The starting design is a helical minibinder of 78 residues, set against leucyl-tRNA synthetase, or possibly a single domain of it.

Target: MSRQPSSETRALVLGRDEHRCQLCETYLRPGQWPGVSIHHRLLRSQGAGCAELHEASNLVSLCGTGTTGCHGWVHSHIERAKALGYLIPATDPRPPHEAPVYTSRHGWQLLDTDGQATPCPPPDRQPRRIPDPKEG

Starting binder: MSLEEKVDKLMKESSEGKLSPSEVHERNPELFKEIADEVAKNIKKYGLTEKEVKALKSPSENIFVILAMIKPAIVLNQ

Folding the sequences together gives this model.
């Protein structure tokens, strides 16, 4: 059973993310609109009991809840979220610190386990595929 | 102003002013209309539905999620 990341890790991730939603840039305040989610890129079912599950490289700040805001969008648009690095598919052999993630403010980045983000090239994948608008 | 610049302006107004999506929309109705009209010219390019494009023209809590997807859609389709 996965547990939540520590308060220290949550603070590290929020600080790395400049207290903003990484998709829509909205400033995030706990307990106030728009809400704060620390999103797991690697699904808990893939990494249960694994230290990487709660490492900063696997965690991204998003506005909303599991059903609202950008966090809700990620969970309702699986293929687009995978393409942007917000979900790491079960078939991806890369650990989270090797899986690029797109951020609105900084473009493509790699997130390390120490709470740092570094620019990286766009991933070299299916650039011509456009997700079906009905995919959620 | 490019489509990306228009999107960036609205997202910055929200974060700098700490405004709700509805407040930003009410302050910028013409800019949201310009964005919606531009996206509507090639809806498949942006991976948006017609409902989502129409939603850009109305104040709602979801308009920033939709707005935020315009830039990554450009990246994913290059």
């Amino acid at each position: 059973m996965s547990r939540q990341p520590s308060s220290e890790t949550r603070a590290l991730v929020l600080g790395r993310d400049e207290h903003r939603c990484q998709l829509c840039e909205t400033y995030l305040r706990p307990g106030q609109w728009p809400g704060v989610s620390i999103h797991h890129r690697l699904l808990r079912s893939q990494g249960a009991g694994c230290a990487e599950l709660h490492e900063a490289s696997n965690l991204v700040s998003l506005c909303g809840t599991g059903t609202t805001g950008c966090h809700g969008w990620v969970h309702s648009h699986i293929e687009r979220a995978k393409a942007l690095g917000y979900l790491i598919p079960a078939t991806d052999p890369r650990p989270p610190h090797e899986a690029p993630v797109y951020t609105s403010r900084h473009g493509w980045q790699l997130l390390d386990t120490d709470g740092q983000a570094t620019p990286c090239p766009p991933p070299d994948r299916q650039p011509r595929r456009i997700p079906d608008p009905k995919e959620g | 102003m490019s489509l990306e610049e228009k999107v960036d302006k609205l997202m910055k107004e929200s974060s700098e002013g700490k405004l709700s999506p509805s407040e930003v929309h009410e302050r910028n109705p013409e800019l949201f209309k310009e964005i919606a009209d531009e996206v509507a010219k090639n809806i498949k390019k942006y991976g948006l539905t017609e409902k989502e494009v129409k939603a850009l023209k109305s104040p709602s809590e979801n308009i920033f999620v939709i707005l935020a997807m315009i830039k990554p859609a450009i990246v994913l389709n290059q």

All structures and changes in binding described here are computed predictions, with no measurement behind them.

The binder's fifth helix supplies most of the interface. Its V65 rests on target G69, C70 and W73, A68 on target C24, and M69 on target W73. K71 hydrogen-bonds to the backbone of target S104, while P72, V75 and L76 cover target A83, L84 and Y102. From the first helix, M11 lies against target C24 and E25. Each variant is built on the best design so far, and its edits are dropped unless described as kept. Residues belong to the binder unless marked as the target's.

S15→I/Q78→V replaces a first-helix serine that hydrogen-bonds to target R20, along with the terminal residue, which has no lasting contact. The variant ranks lower and cannot be placed reliably. Isoleucine lacks serine's hydroxyl, a plausible cost, though either edit could be responsible.

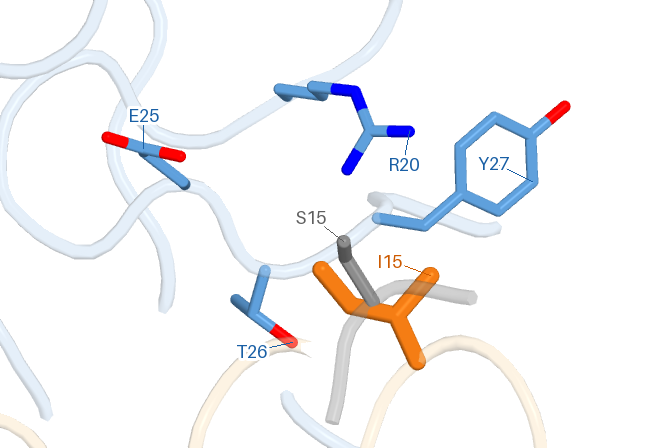
S15→I near target R20 and E25, with the old side chain gray, the new one orange and target residues blue. Here and below, any dashes link polar atoms that lie close in one sampled model; the discussion ignores those that don't recur across predictions.

K18→E reverses the charge of a loop lysine lying near the positive target R29. Computed binding stays about level. E18 forms a salt bridge with target R29, but such a pair may gain little over interacting with water.

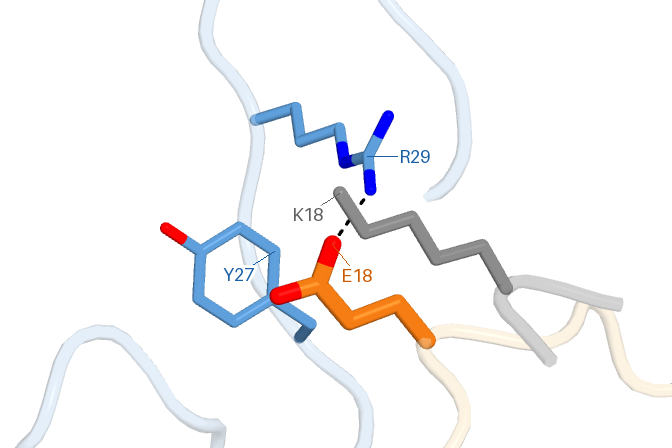
K18→E beside target Y27 and R29.

T49→D/K71→A changes a loop threonine without a regular partner and the lysine bonded to the backbone of target S104. The pair is predicted to be very harmful, leaving no dependable pose. Losing the lysine's reach is the likelier cause, since only that residue held a contact.

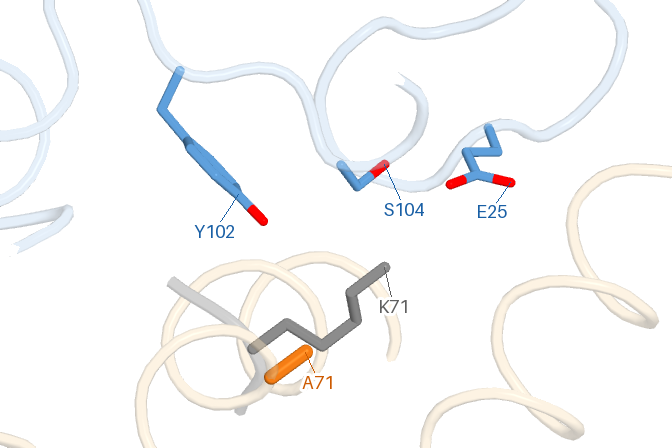
K71→A with target E25, Y102 and S104.

A68→E/N77→T alters two fifth-helix residues, the alanine against target C24 and an asparagine with no stable contact. It comes out far behind in the prediction, its placement uncertain. Glutamate may be too large and too charged for the space at position 68.

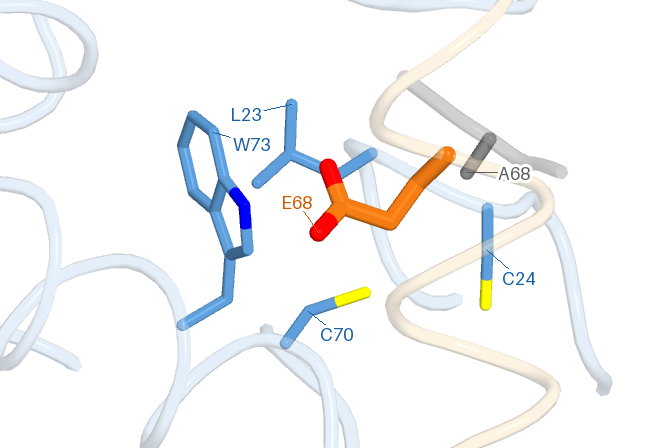
A68→E among target L23, C24, C70 and W73.

In G47→I/M69→K, the loop glycine's backbone hydrogen-bonds to target R80 and the methionine lies on target W73. Computed binding goes down sharply, and no clear pose emerges. A branched side chain could strain the loop, or lysine could bring a charge into hydrophobic packing; the two effects are not separated.

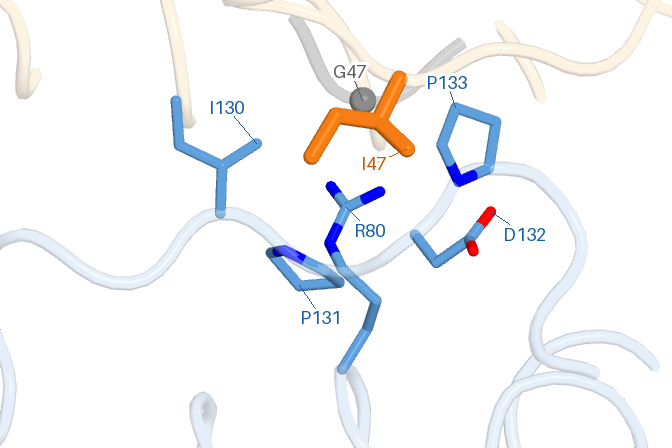
G47→I laid onto the earlier design's pose, near target R80 and D132.

E52→N/A68→G changes a fourth-helix glutamate that grazes target H77 and removes the methyl group facing target C24. The variant ranks higher, and both edits are kept. N52 has no persistent contact, while G68 lightly meets target L23, C24 and S104. Glycine may let the helix settle closer, although removing the charge at 52 could also contribute.

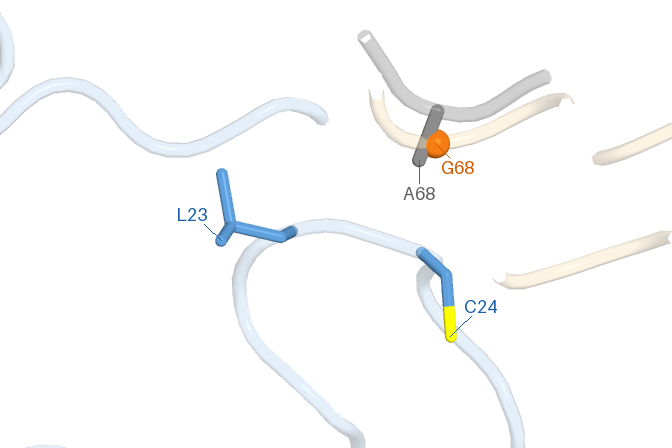
A68→G facing target L23 and C24.

E61→F/L76→D replaces a loop glutamate on target W33 and the fifth-helix leucine on target R80, A83 and L84. The modelled interaction gets much weaker, with no trustworthy placement. Aspartate seems poorly suited to that largely nonpolar patch, but the phenylalanine may share the blame.

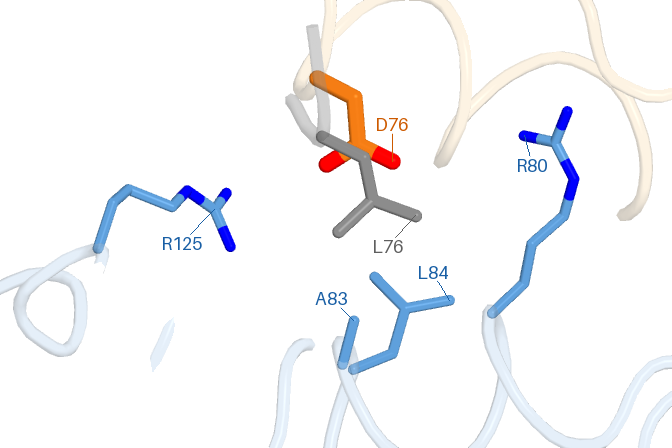
L76→D laid onto the earlier design's pose, by target R80, A83 and L84.

F64→L acts alone on a fifth-helix residue that only brushes target C24. It comes out far ahead in the prediction and is kept. L64 lightly contacts target C24 and T26, and S15 regains its hydrogen bond to target R20. K71 trades its bond to target S104 for packing against target Y102, while V75 loses contact with target W108. Since leucine itself touches so little, the benefit probably lies in how the binder seats without the bulkier ring.

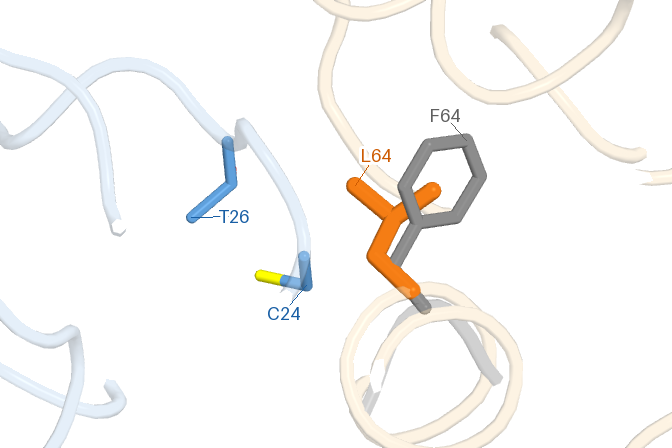
F64→L next to target C24 and T26.

M11→L/G68→I edits the methionine on target C24 and E25 and the glycine skimming target L23 and C24. This variant ranks far lower and has no settled pose. Crowding at 68 would fit the results with glutamate and glycine, though M11 changes too.

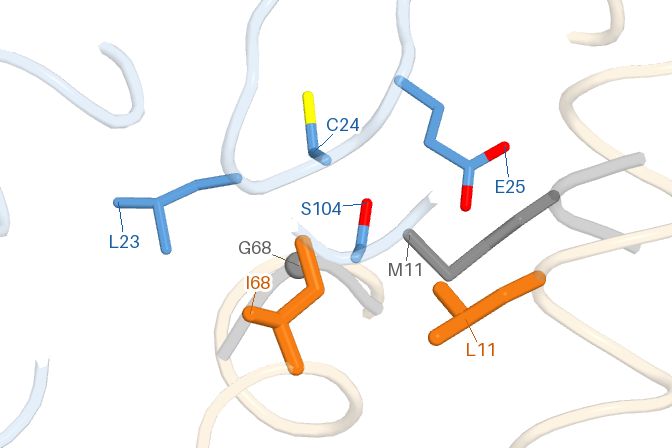
M11→L/G68→I around target L23, C24 and E25.

N42→D/K45→T changes two loop residues, an asparagine with no consistent contact and a lysine with a backbone hydrogen bond to target R80. Computed binding drops steeply. T45 retains that bond and D42 still has no partner, but the pose shifts and K71 leaves target Y102. The local contacts do not explain the loss; a more negative loop near target D132 is one possibility.

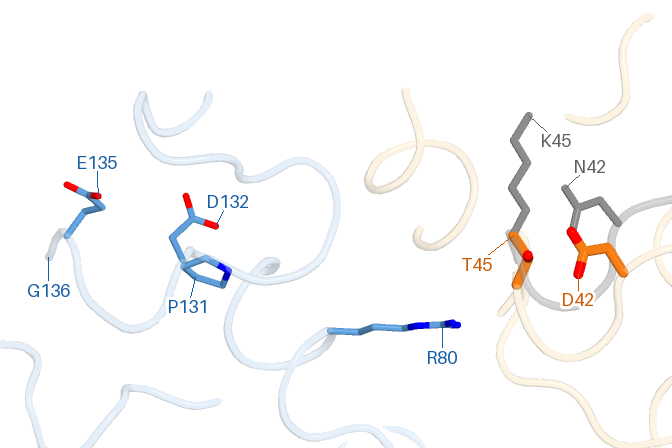
N42→D/K45→T near target R80, D132 and E135.

M11→R puts a charged side chain where methionine lies against target C24 and E25. This single edit is predicted to be severely harmful, and the binder's position becomes uncertain. Despite the nearby acid, the site appears to prefer methionine's flexible, nonpolar packing.

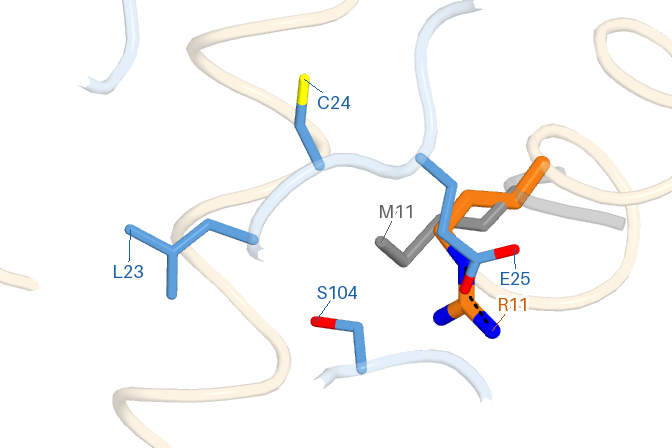
M11→R beside target C24 and E25.

K71→S/N77→F shortens the lysine now on target Y102 and enlarges an asparagine that lacks a regular partner. The variant falls far behind in the prediction, without a reliable pose. As with alanine, serine may be too short to reach the target from position 71.

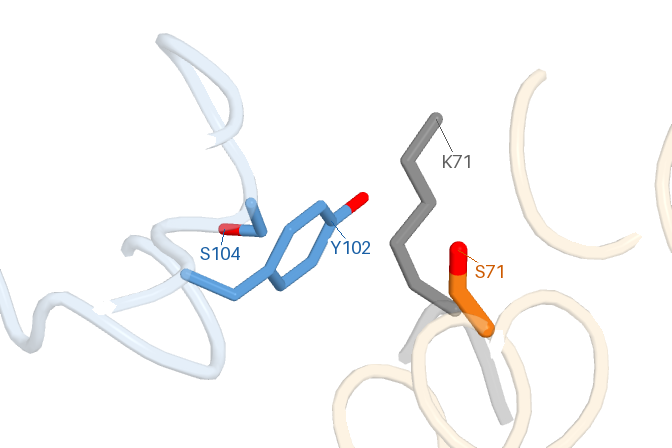
K71→S with target Y102 and S104.

E61→Q/P72→A neutralizes the glutamate on target W33 and replaces the fifth-helix proline on target L84 and Y102. The modelled interaction gets stronger, and both edits are kept. Q61 stays on target W33 and A72 meets target W73, while K44 and K45 lose backbone hydrogen bonds to target R80. Alanine may allow a more regular helix, since proline cannot donate a backbone hydrogen bond.

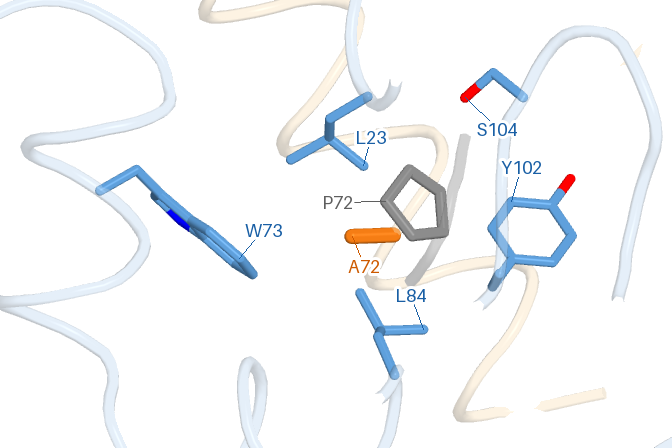
P72→A among target W73, L84 and Y102.

A73→V/V75→F enlarges two fifth-helix residues, the first just reaching target R80 and the second resting on target Y102. It ranks far below the best design so far, with no convincing placement. Extra bulk at either position could hold the helix off the surface.

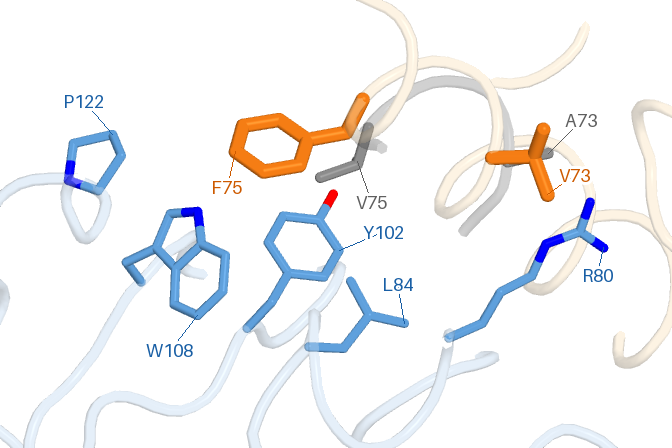
A73→V/V75→F near target R80, Y102 and W108.

E16→R/Q61→M changes a first-helix glutamate at the edge of target R20 and the glutamine on target W33. The pair is predicted to be harmless but brings no gain. R16 finds no lasting partner, and M61 still lies on target W33. K44 recovers its backbone bond to target R80 as A72 leaves target W73. Position 61 seems to accept varied long, flexible side chains.

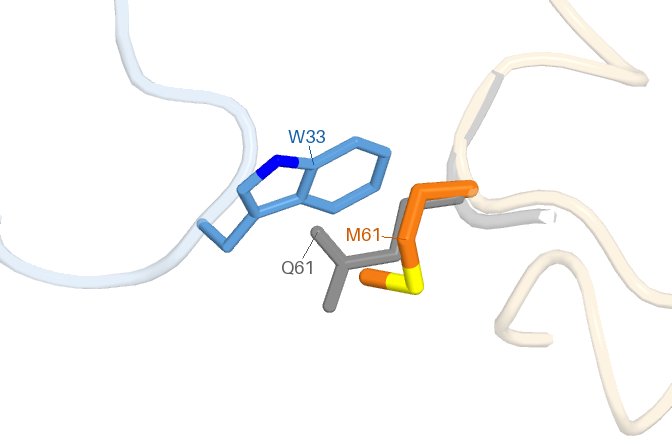
Q61→M against target W33.

V65→M/K71→F replaces the valine on target G69 and C70 and the lysine on target Y102. Computed binding goes down a long way. The binder takes a different pose, with M65 on target L23 and C24 and F71 on target W108 and R125. These new contacts suggest that one or both bulkier residues do not fit the earlier arrangement.

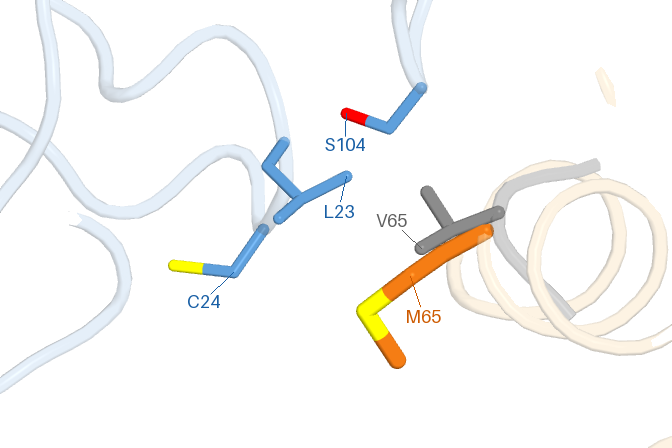
V65→M near target L23 and C24, with the old binder laid onto the new pose.

G47→A/N77→F changes the loop glycine, now in slight contact with target H77 and R80, and the asparagine, now grazing target I130. The ranking hardly moves. Both new side chains lean on target R80, F77 also meets target I130, and K44 and K45 regain backbone bonds to target R80, so added contacts need not help. The tolerance of F77 here points to K71→S as the likely problem in the earlier pair.

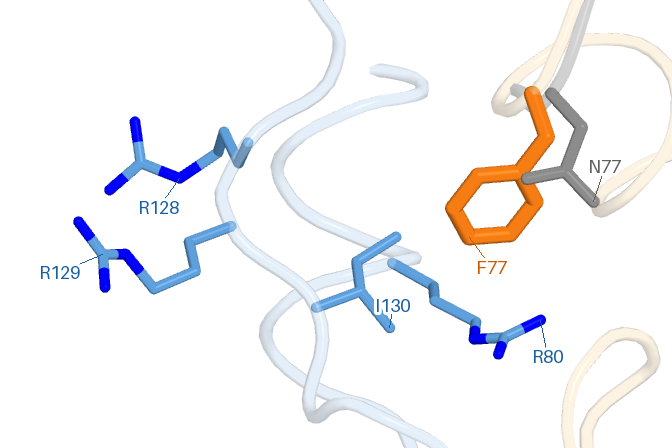
N77→F beside target R80 and I130.

Q61→E returns the residue on target W33 to glutamate. The modelled interaction is essentially unchanged, and Q61 stays. E61 packs in the same place, while A72 loses target W73. This suggests that P72→A supplied the earlier gain, and that its contact with target W73 was not the reason.

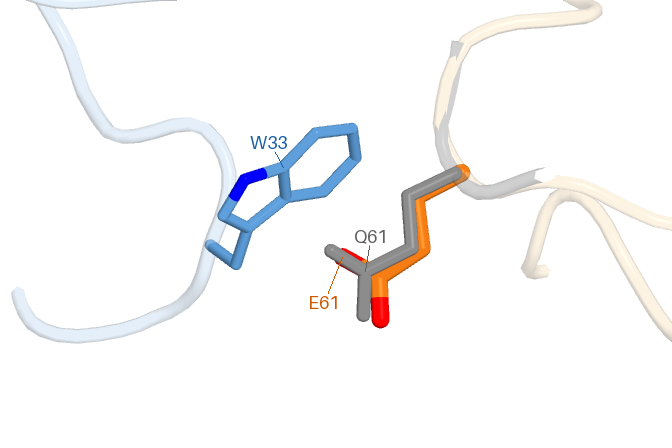
Q61→E against target W33.

V65→L/K71→R makes conservative swaps at the valine on target G69 and C70 and the lysine on target Y102. It comes out far behind in the prediction. L65 keeps the same partners, and R71 bonds to the backbone of target S104. A72 moves from target W73 to target L84, V75 gains target W108, and K44 bonds to target R80. The contacts of R71 and V75 resemble the arrangement before F64→L, hinting at a return to less favorable seating, though neither edit is isolated.

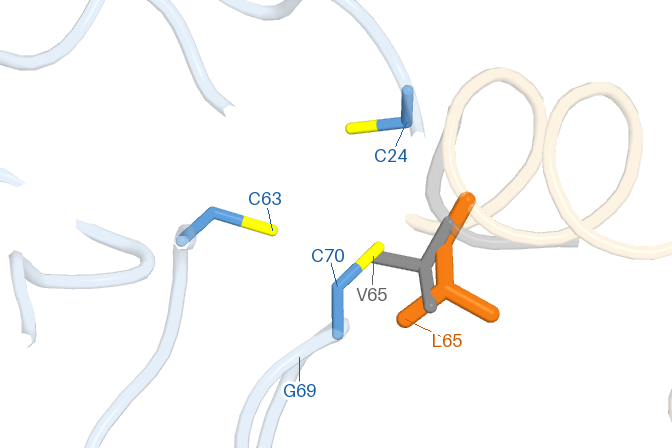
V65→L near target G69 and C70.

The best design overall carries E52→N/E61→Q/F64→L/A68→G/P72→A. It ranks far higher than the start, and its interface is predicted with confidence.

Final binder: MSLEEKVDKLMKESSEGKLSPSEVHERNPELFKEIADEVAKNIKKYGLTEKNVKALKSPSQNILVILGMIKAAIVLNQ

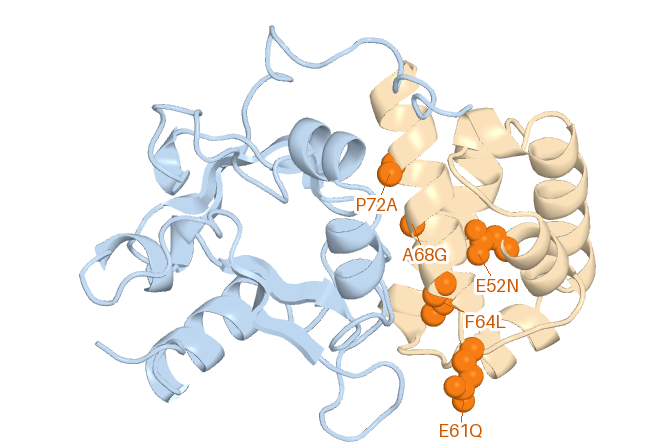
The final complex, with the target pale blue, the binder pale orange and side chains that differ from the start as orange spheres.

For this target, the predictions favor a fifth helix with little excess bulk: leucine rather than phenylalanine at 64 beside target T26, alanine rather than proline at 72, and probably glycine at 68. Around these, they favor retaining nonpolar packing from V65 on target G69 and C70, M69 on target W73, V75 on target Y102, and L76 on target R80, A83 and L84, with the long chain of K71 also on target Y102. Evidence for those five comes from paired edits. The case for M11 on target C24 and E25 is more direct, at least over arginine.

Position 61 tolerates glutamate, glutamine or methionine on target W33, and neither a salt bridge to target R29 nor extra packing on target R80 brings a predicted gain. The predictions argue against new charges at 11, 68, 69 and 76, larger residues at 65, 68, 73 and 75, and replacing K71. They also counsel keeping the S15 hydrogen bond to target R20 and avoiding a more negative loop around K44, which forms a salt bridge with target D132 in the final model.